# A two-helix minibinder against a DUF397 protein

The target was a DUF397 domain-containing protein from the bacterial family Pseudonocardiaceae, or possibly one domain of it. Its site combined a loop rich in glycine and valine with neighbouring helices bearing acidic, basic and hydrophobic side chains.

Target sequence: MTATLGRAGWRISSYSSNGESCVDVDFTASGVEIRHSQHPHGPRIEFTADEWTAWLDEVGGGVVTNDNGAVTVRTYDGGWLVTAMRTSHELRYTIAEIDAFRRGVLDGEFSRENALAATP

Starting binder, 70 residues: SNFYDKQEELQEEYDREIDEIMRQNPGASPEEQKALRKRVFEKGRDKYRELLEEYEREEAREERRRRRNQ

Backbone model:
């Protein structure tokens, strides 16, 4: 078992209300992981720091470009199916979950600098 | 509000512009292609911000109406 550095803990967008399910984000020593908050033992998708920055730009830009190096996004009923390019692991998010995540991204909540400044 | 319909229109516009700019630059290197995609993306980003701000204003107006009607 390898301990993970960067133990800021899993975090969600401030726009996720009342324990709603959401994109769950953890900053690690090597980069960033995401999962679905309701499935803590389900799949996780890893990003390098550069991939994370690129993906956040895409999320905040309002279009799916798939030009981030880590994930491919496909839309389903307005929600997202996020597939890791390296592992093929999948995470599915509803439109409400993605809207909350995007709003947090636009407020800068998920850059590494801001996320670590708000450490638990 | 038809925010999600308008967001879908932005996606379709992005996809069309990507197809066009790549057709116009068939010999572009991978680095040139990335720069071209970034230009298309950046042009649409301001439109998306305006769309989101309009949606948020509509959402706030609807919330005031609901509170008044309770």
């Amino acid at each position: 078992m390898t301990a993970t550095l960067g133990r800021a803990g899993w975090r969600i967008s401030s726009y996720s209300s009342n324990g709603e399910s959401c994109v769950d984000v953890d900053f690690t020593a090597s980069g960033v992981e995401i999962r679905h908050s309701q499935h803590p033992h389900g799949p996780r998708i890893e990003f390098t720091a550069d991939e994370w920055t690129a993906w956040l730009d895409e999320v905040g830009g309002g279009v799916v470009t798939n030009d981030n190096g880590a994930v491919t996004v496909r839309t389903y009923d307005g929600g997202w199916l996020v597939t890791a390019m390296r592992t093929s692991h999948e995470l599915r998010y509803t439109i409400a979950e993605i809207d909350a995540f995007r709003r947090g991204v636009l407020d800068g909540e998920f850059s590494r600098e801001n996320a670590l400044a708000a450490t638990p | 509000s038809n925010f999600y319909d308008k967001q879908e229109e932005l996606q379709e516009e992005y996809d069309r512009e990507i197809d066009e700019i790549m057709r116009q630059n068939p010999g572009a290197s991978p680095e040139e292609q990335k720069a071209l995609r970034k230009r298309v993306f950046e042009k649409g980003r301001d439109k998306y911000r305006e769309l989101l701000e309009e949606y948020e204003r509509e959402e706030a107006r609807e919330e005031r109406r609901r509170r008044r009607n309770q």

All structures and effects on binding described here came from computation, not experiment. Each step altered the working design, the best binder found up to that point.

## The two ends of the interface

The first step, D5Q, replaced an aspartate on the binder's helix 1 that had no steady contact with the target. With it included, the binder was predicted to track the working design closely. Gln5 found no partner either, so the lost charge apparently mattered little. The swap was not kept.

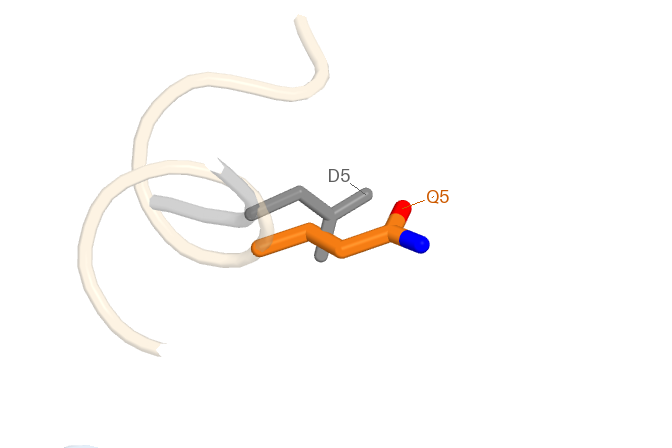
The D5Q swap, with no target residue near enough to draw; close-ups show old side chains in gray, new ones in orange and target residues in blue. The close-ups each come from a single predicted structure, whose polar contacts are dashed; the text counts only contacts that most of the models share.

Y48W+E59R changed two residues on helix 2. Tyr48 had rested on the target's Gly61, Gly62 and Arg102, hydrogen-bonding to the arginine, while Glu59 formed a salt bridge with the target's Arg103. The pair weakened predicted binding and was dropped. No reliable pose emerged. A larger ring against the loop or a like charge beside Arg103 could have been responsible.

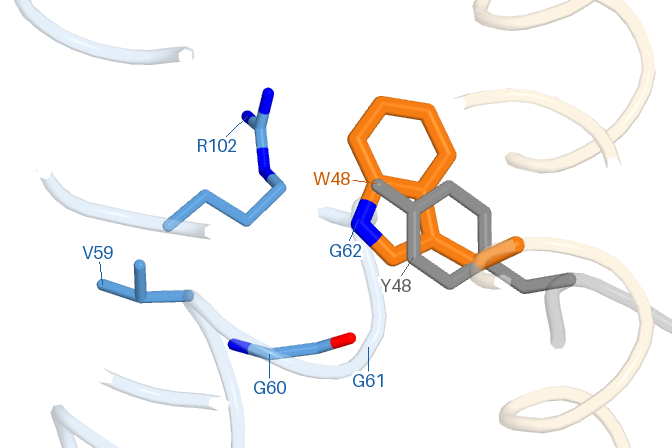
Y48W beside target residues Gly61, Gly62 and Arg102.

K34Y+E59F put aromatic rings in place of Lys34, which grazed the target's Asp67, and Glu59, the partner of Arg103. The computed effect was strongly unfavorable, and both were discarded. The binder's placement became uncertain. Each swap removed a charge complementary to its target neighbour, but their shares of the loss could not be separated.

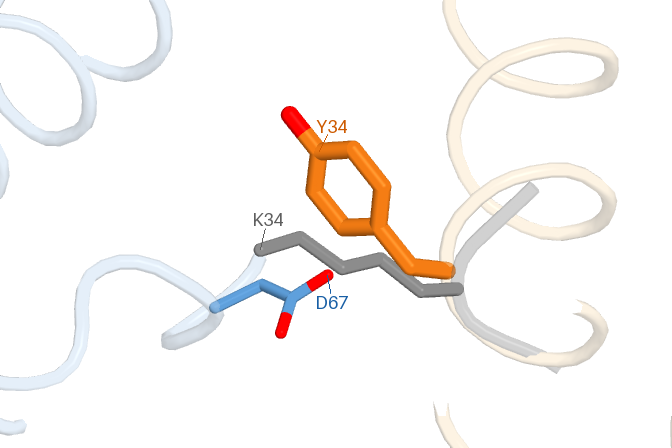
K34Y near the target's Asp67, with the variant laid onto the earlier pose.

Y4Q exchanged the helix 1 tyrosine that leaned on the target's Ile95. With it in place, the binder matched the working design in the model, and the tyrosine stayed. Gln4 only brushed Ile95, and the distant Glu59–Arg103 salt bridge disappeared, which suggested that neither contact was essential at this stage.

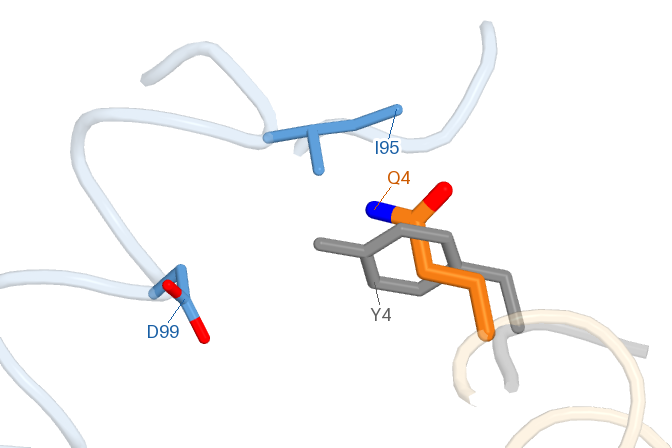
Y4Q beside target residues Ile95 and Asp99.

Y4K+Y14F altered that same neighbour of Ile95 along with the binder's Tyr14, which lay against the target's Val63 and Thr65. The combination was expected to weaken binding and was set aside. It gave no trustworthy pose. Since position 4 had tolerated glutamine, the cost may have come from lysine's charge or from the missing hydroxyl at position 14.

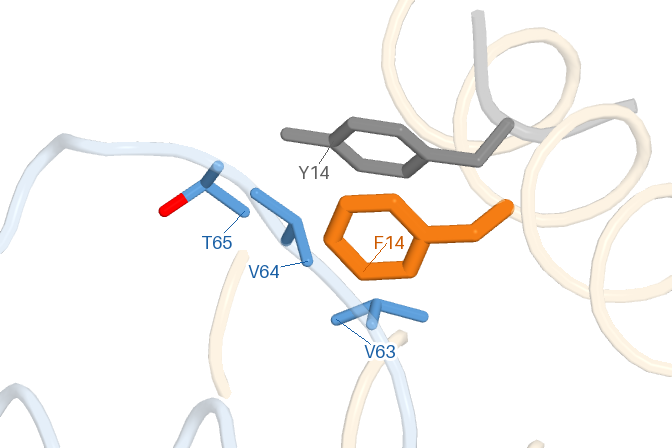
Y14F against target residues Val63, Val64 and Thr65.

## The glycine-rich loop and the arginine-bearing helix

Q7W replaced a helix 1 glutamine that hydrogen-bonded to the backbone of the target's Gly62. With tryptophan there, modelled binding was far weaker than for the working design, so Gln7 remained. The complex had no dependable arrangement. A rigid indole probably could not fit where a slim amide had reached the main chain.

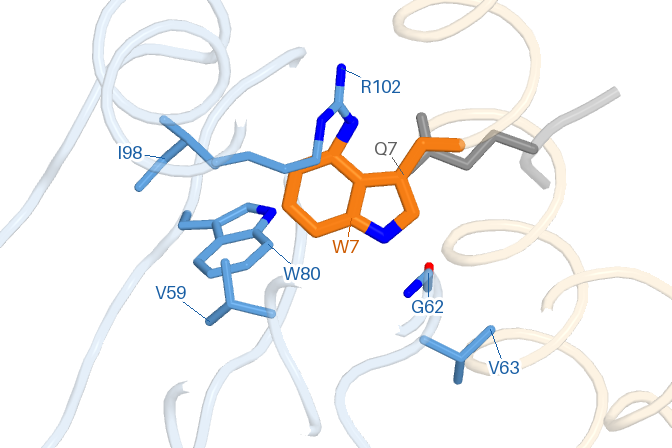
Q7W among target residues including Gly62, Val63, Trp80 and Arg102.

Y55H changed a helix 2 residue that had only fleeting contact with the target's Arg103. Carrying it, the binder was predicted to outbind the working design, and the variant took over that role. His55 remained marginal to Arg103. Elsewhere, the binder's Arg45 settled onto Gly61, and Tyr48 lost its hydrogen bond to Arg102. The smaller ring may have allowed helix 2 to shift, though the contacts offered no clear explanation.

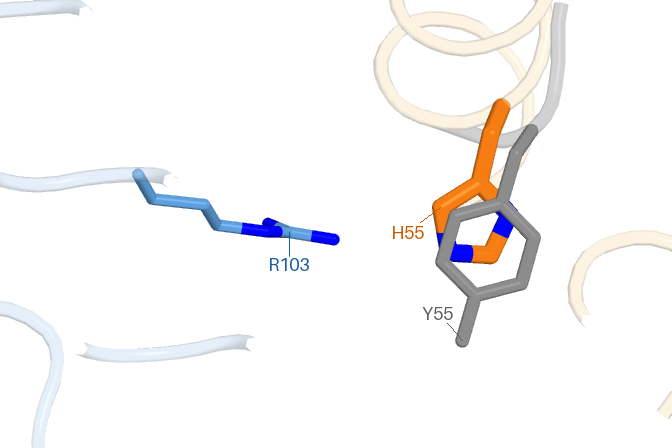
Y55H next to the target's Arg103.

Q11L+G44L introduced a leucine on each helix. Gln11 had lain across the target's Val63 and Val64 and hydrogen-bonded to the Val64 backbone, while Gly44 just skimmed the target's Gly61. The swaps sharply weakened predicted binding and were rejected. No convincing pose remained. Leucine could not supply the side-chain hydrogen bond at position 11, and it may also have crowded the loop at position 44.

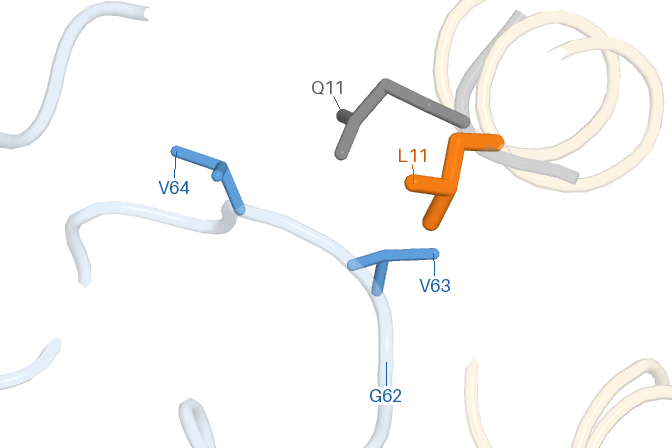
Q11L beside target residues Gly62, Val63 and Val64, with the variant laid onto the earlier pose.

L52E placed a charge on helix 2 where leucine had lightly touched the target's Arg103 and Leu106. Its modelled effect on binding was highly unfavorable, and Leu52 was retained. The binder lacked a well-defined position. Despite the arginines nearby, a carboxylate may have been costly to shield from water beside Leu106, or repelled by the target's Asp99.

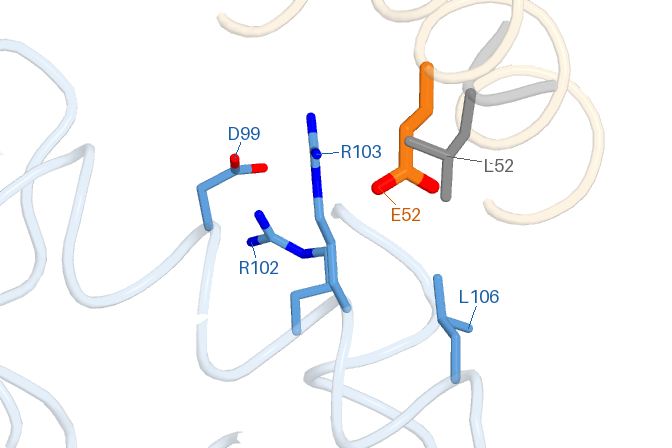
L52E among target residues Asp99, Arg102, Arg103 and Leu106.

F41W enlarged the helix 2 ring that spanned the target's Asp57, Glu58, Gly61, Val63 and Thr65. With it in place, the binder was predicted to underperform the working design, which kept its phenylalanine. Trp41 held all those contacts except Glu58. The larger ring seemed to fit this surface less well, reaching nothing new.

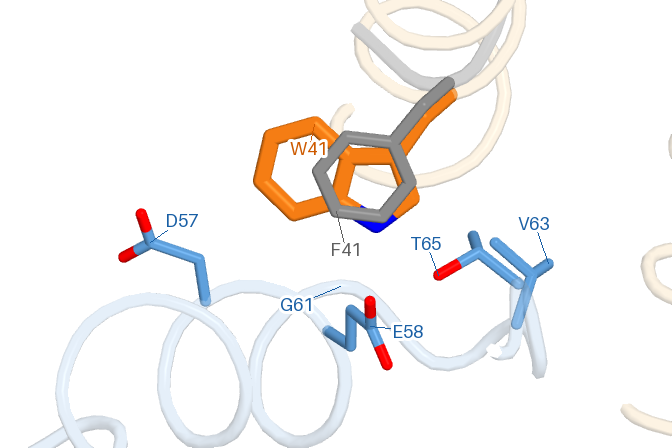
F41W against target residues Asp57, Glu58, Gly61, Val63 and Thr65.

Q11A+E59K shortened Gln11, the partner of Val63 and Val64, and reversed the charge of Glu59 opposite Arg103. This was expected to weaken binding greatly and was not adopted. The model yielded no secure pose. Alanine gave up the bond to the Val64 backbone and lysine faced a like charge, so either could have contributed.

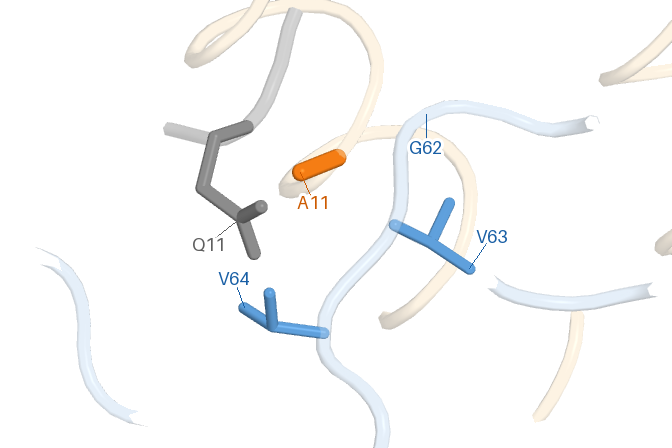
Q11A beside target residues Gly62, Val63 and Val64.

## The flanks of the two helices

E8I replaced a helix 1 glutamate that had no lasting target contact. With isoleucine in place, predicted binding was far stronger than for the working design, and the swap was carried forward. Ile8 nestled against the target's Gly78 and Ile95. The binder's Tyr4 also reached Ala96, Gln7 hydrogen-bonded to Arg102, and Leu10 met Val63. A branched hydrophobe apparently covered a patch that glutamate had left unused, seating the whole helix more closely.

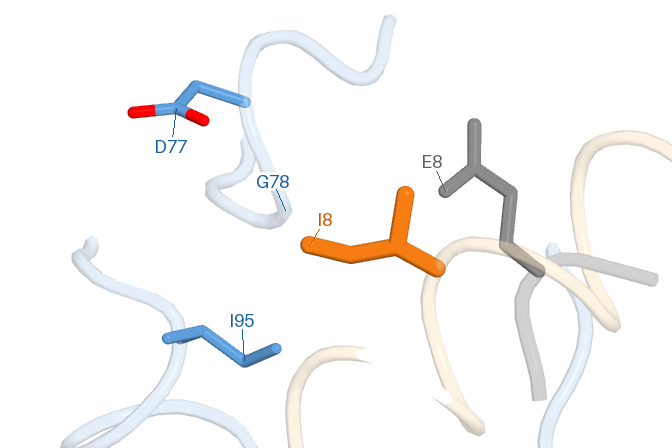
E8I beside target residues Asp77, Gly78 and Ile95.

K38R+H55Q changed two helix 2 residues. Lys38 had no steady partner, whereas His55, in the design as it now stood, hydrogen-bonded to the target's Arg103. With both included, the binder was predicted to outbind the working design, and it became the new one. Arg38 formed a salt bridge with the target's Asp57, while Gln55 barely reached Arg103. The binder's Ile8 added contact with Asp77, Arg49 bonded to the Gly60 backbone, and Gln11 lost a contact with Thr75. Arginine's reach and broad charged tip offered a plausible reason, although neither swap was tested alone.

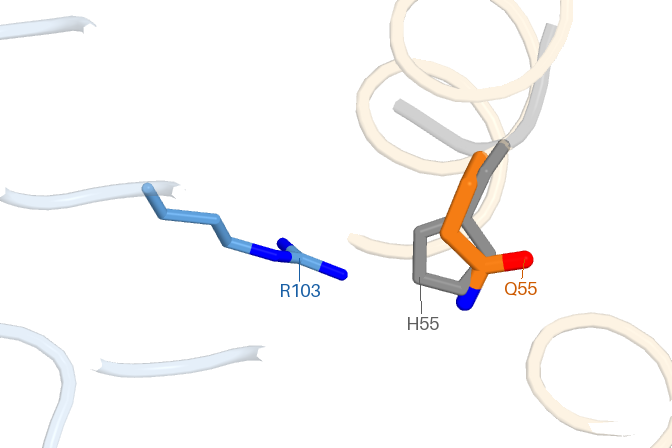
H55Q next to the target's Arg103.

## Contacts along the loop and around Ile95

R45T+Y48E replaced the binder's Arg45, which lay on the target's Gly61, and Tyr48, which covered Gly61, Gly62 and Arg102. Together they greatly weakened modelled binding and were abandoned. No credible pose was found. Glycines expose their backbone to long or flat side chains, and these two shorter residues probably left that surface uncovered.

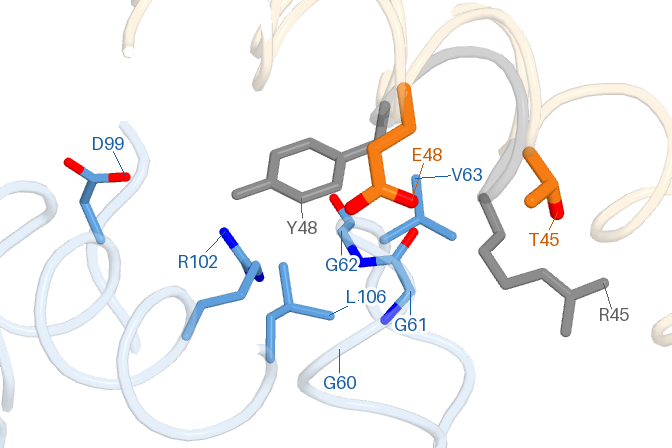
R45T+Y48E near target residues Gly61, Gly62 and Arg102, with the variant laid onto the earlier pose.

Y4V shrank the binder's Tyr4, which by then touched the target's Ile95, Ala96 and Asp99. The computed effect was unfavorable, and tyrosine was kept. Val4 reached only Ile95, and Ile8 lost all three of its target contacts. Glutamine had been tolerated before Ile8 arrived, so the ring may have gained a role in supporting that new packing, or valine may simply have suited the helix less well.

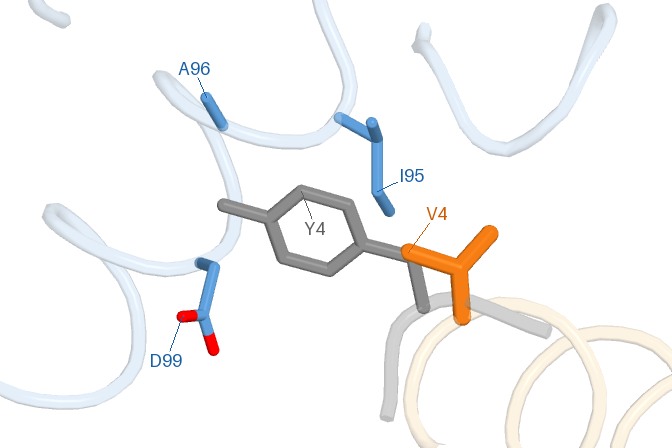
Y4V beside target residues Ile95, Ala96 and Asp99.

Q11R+Y14Q altered Gln11, with its hold on Val63 and Val64, and Tyr14, which rested on Val63 and Thr65 and now also hydrogen-bonded to the threonine. With these swaps, the binder fell far below the working design in predicted binding, and neither was kept. Its placement was unresolved. Losing both the glutamine's fit and the aromatic cover probably loosened helix 1 from the loop.

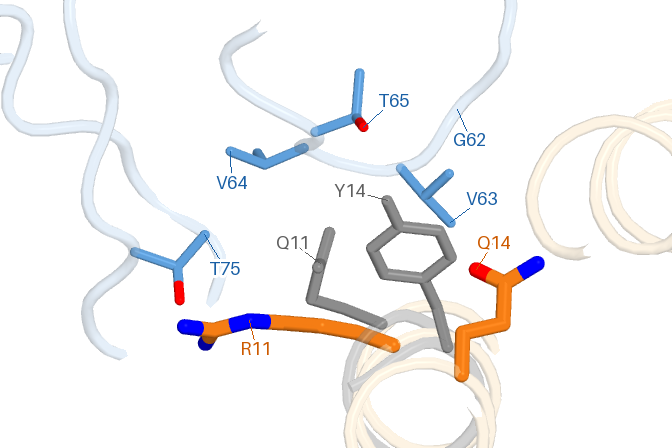
Q11R+Y14Q along target residues Val63, Val64 and Thr65, with the variant laid onto the earlier pose.

I8N+R45L exchanged Ile8, which contacted the target's Asp77, Gly78 and Ile95, and Arg45, which covered Gly61. The pair was expected to weaken binding severely and was discarded. Leu45 still lay on Gly61, but Asn8 had no steady partner, and the contacts that Tyr4, Gln7 and Leu10 had gained with E8I vanished. Renewed contacts from Phe41 to Asp57 and Tyr48 to Arg102 did not compensate. This pattern pointed to position 8, without clearing Leu45.

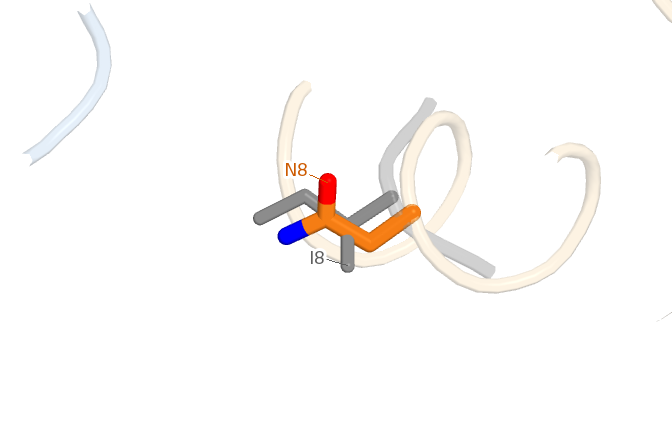
I8N, with the old binder laid onto the new pose and no target residue near enough to draw.

R49L replaced the helix 2 arginine that hydrogen-bonded to the backbone of the target's Gly60. With leucine in place, predicted binding was about the same as for the working design, so Arg49 stayed. Leu49 leaned on the target's Leu106 instead, apparently trading a polar contact for a nonpolar one of similar worth.

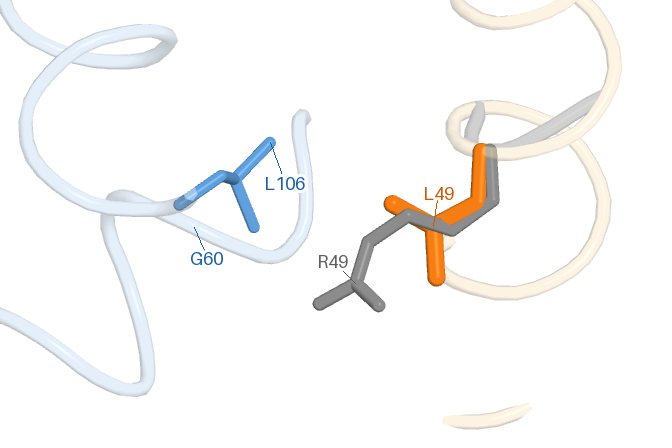
R49L with target residues Gly60 and Leu106.

## The whole interface

The best design was the one reached with K38R+H55Q. It differed from the start by E8I+K38R+Y55Q, had a confidently modelled interface, and was predicted to bind far better.

Final sequence: SNFYDKQIELQEEYDREIDEIMRQNPGASPEEQKALRRRVFEKGRDKYRELLEEQEREEAREERRRRRNQ

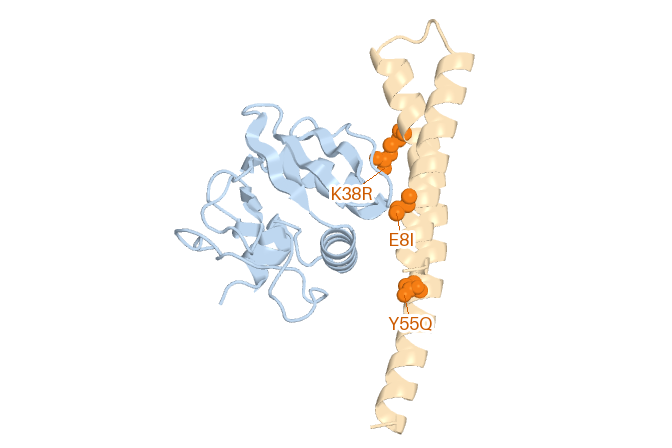
The final complex, with the target in pale blue, the binder in pale orange and side chains that differ from the start as orange spheres.

On helix 1, the predictions favored a branched hydrophobe at position 8 against the target's Gly78 and Ile95, with Tyr4 alongside. They favored slim glutamines at 7 and 11, bonding to Arg102 and the Val64 backbone, and tyrosine at 14 over Val63 and Thr65, although 11 and 14 were only changed in pairs.

On helix 2, they favored Phe41 and Tyr48 across the glycine-rich loop and nonpolar Leu52 by Arg103. The preferred design also set Arg37, Arg38 and Glu59 opposite the target's Asp67, Asp57 and Arg103, though one variant had lost that last bridge without predicted cost. Positions 5 and 49 tolerated the swaps tried.

The clearest things to avoid, by these predictions, were tryptophan at 7 or 41, glutamate at 52, and valine at 4 once Ile8 was present. Paired swaps also argued, less directly, against a polar residue at 8, a positive charge at 59, and disturbing the side chains that covered the loop.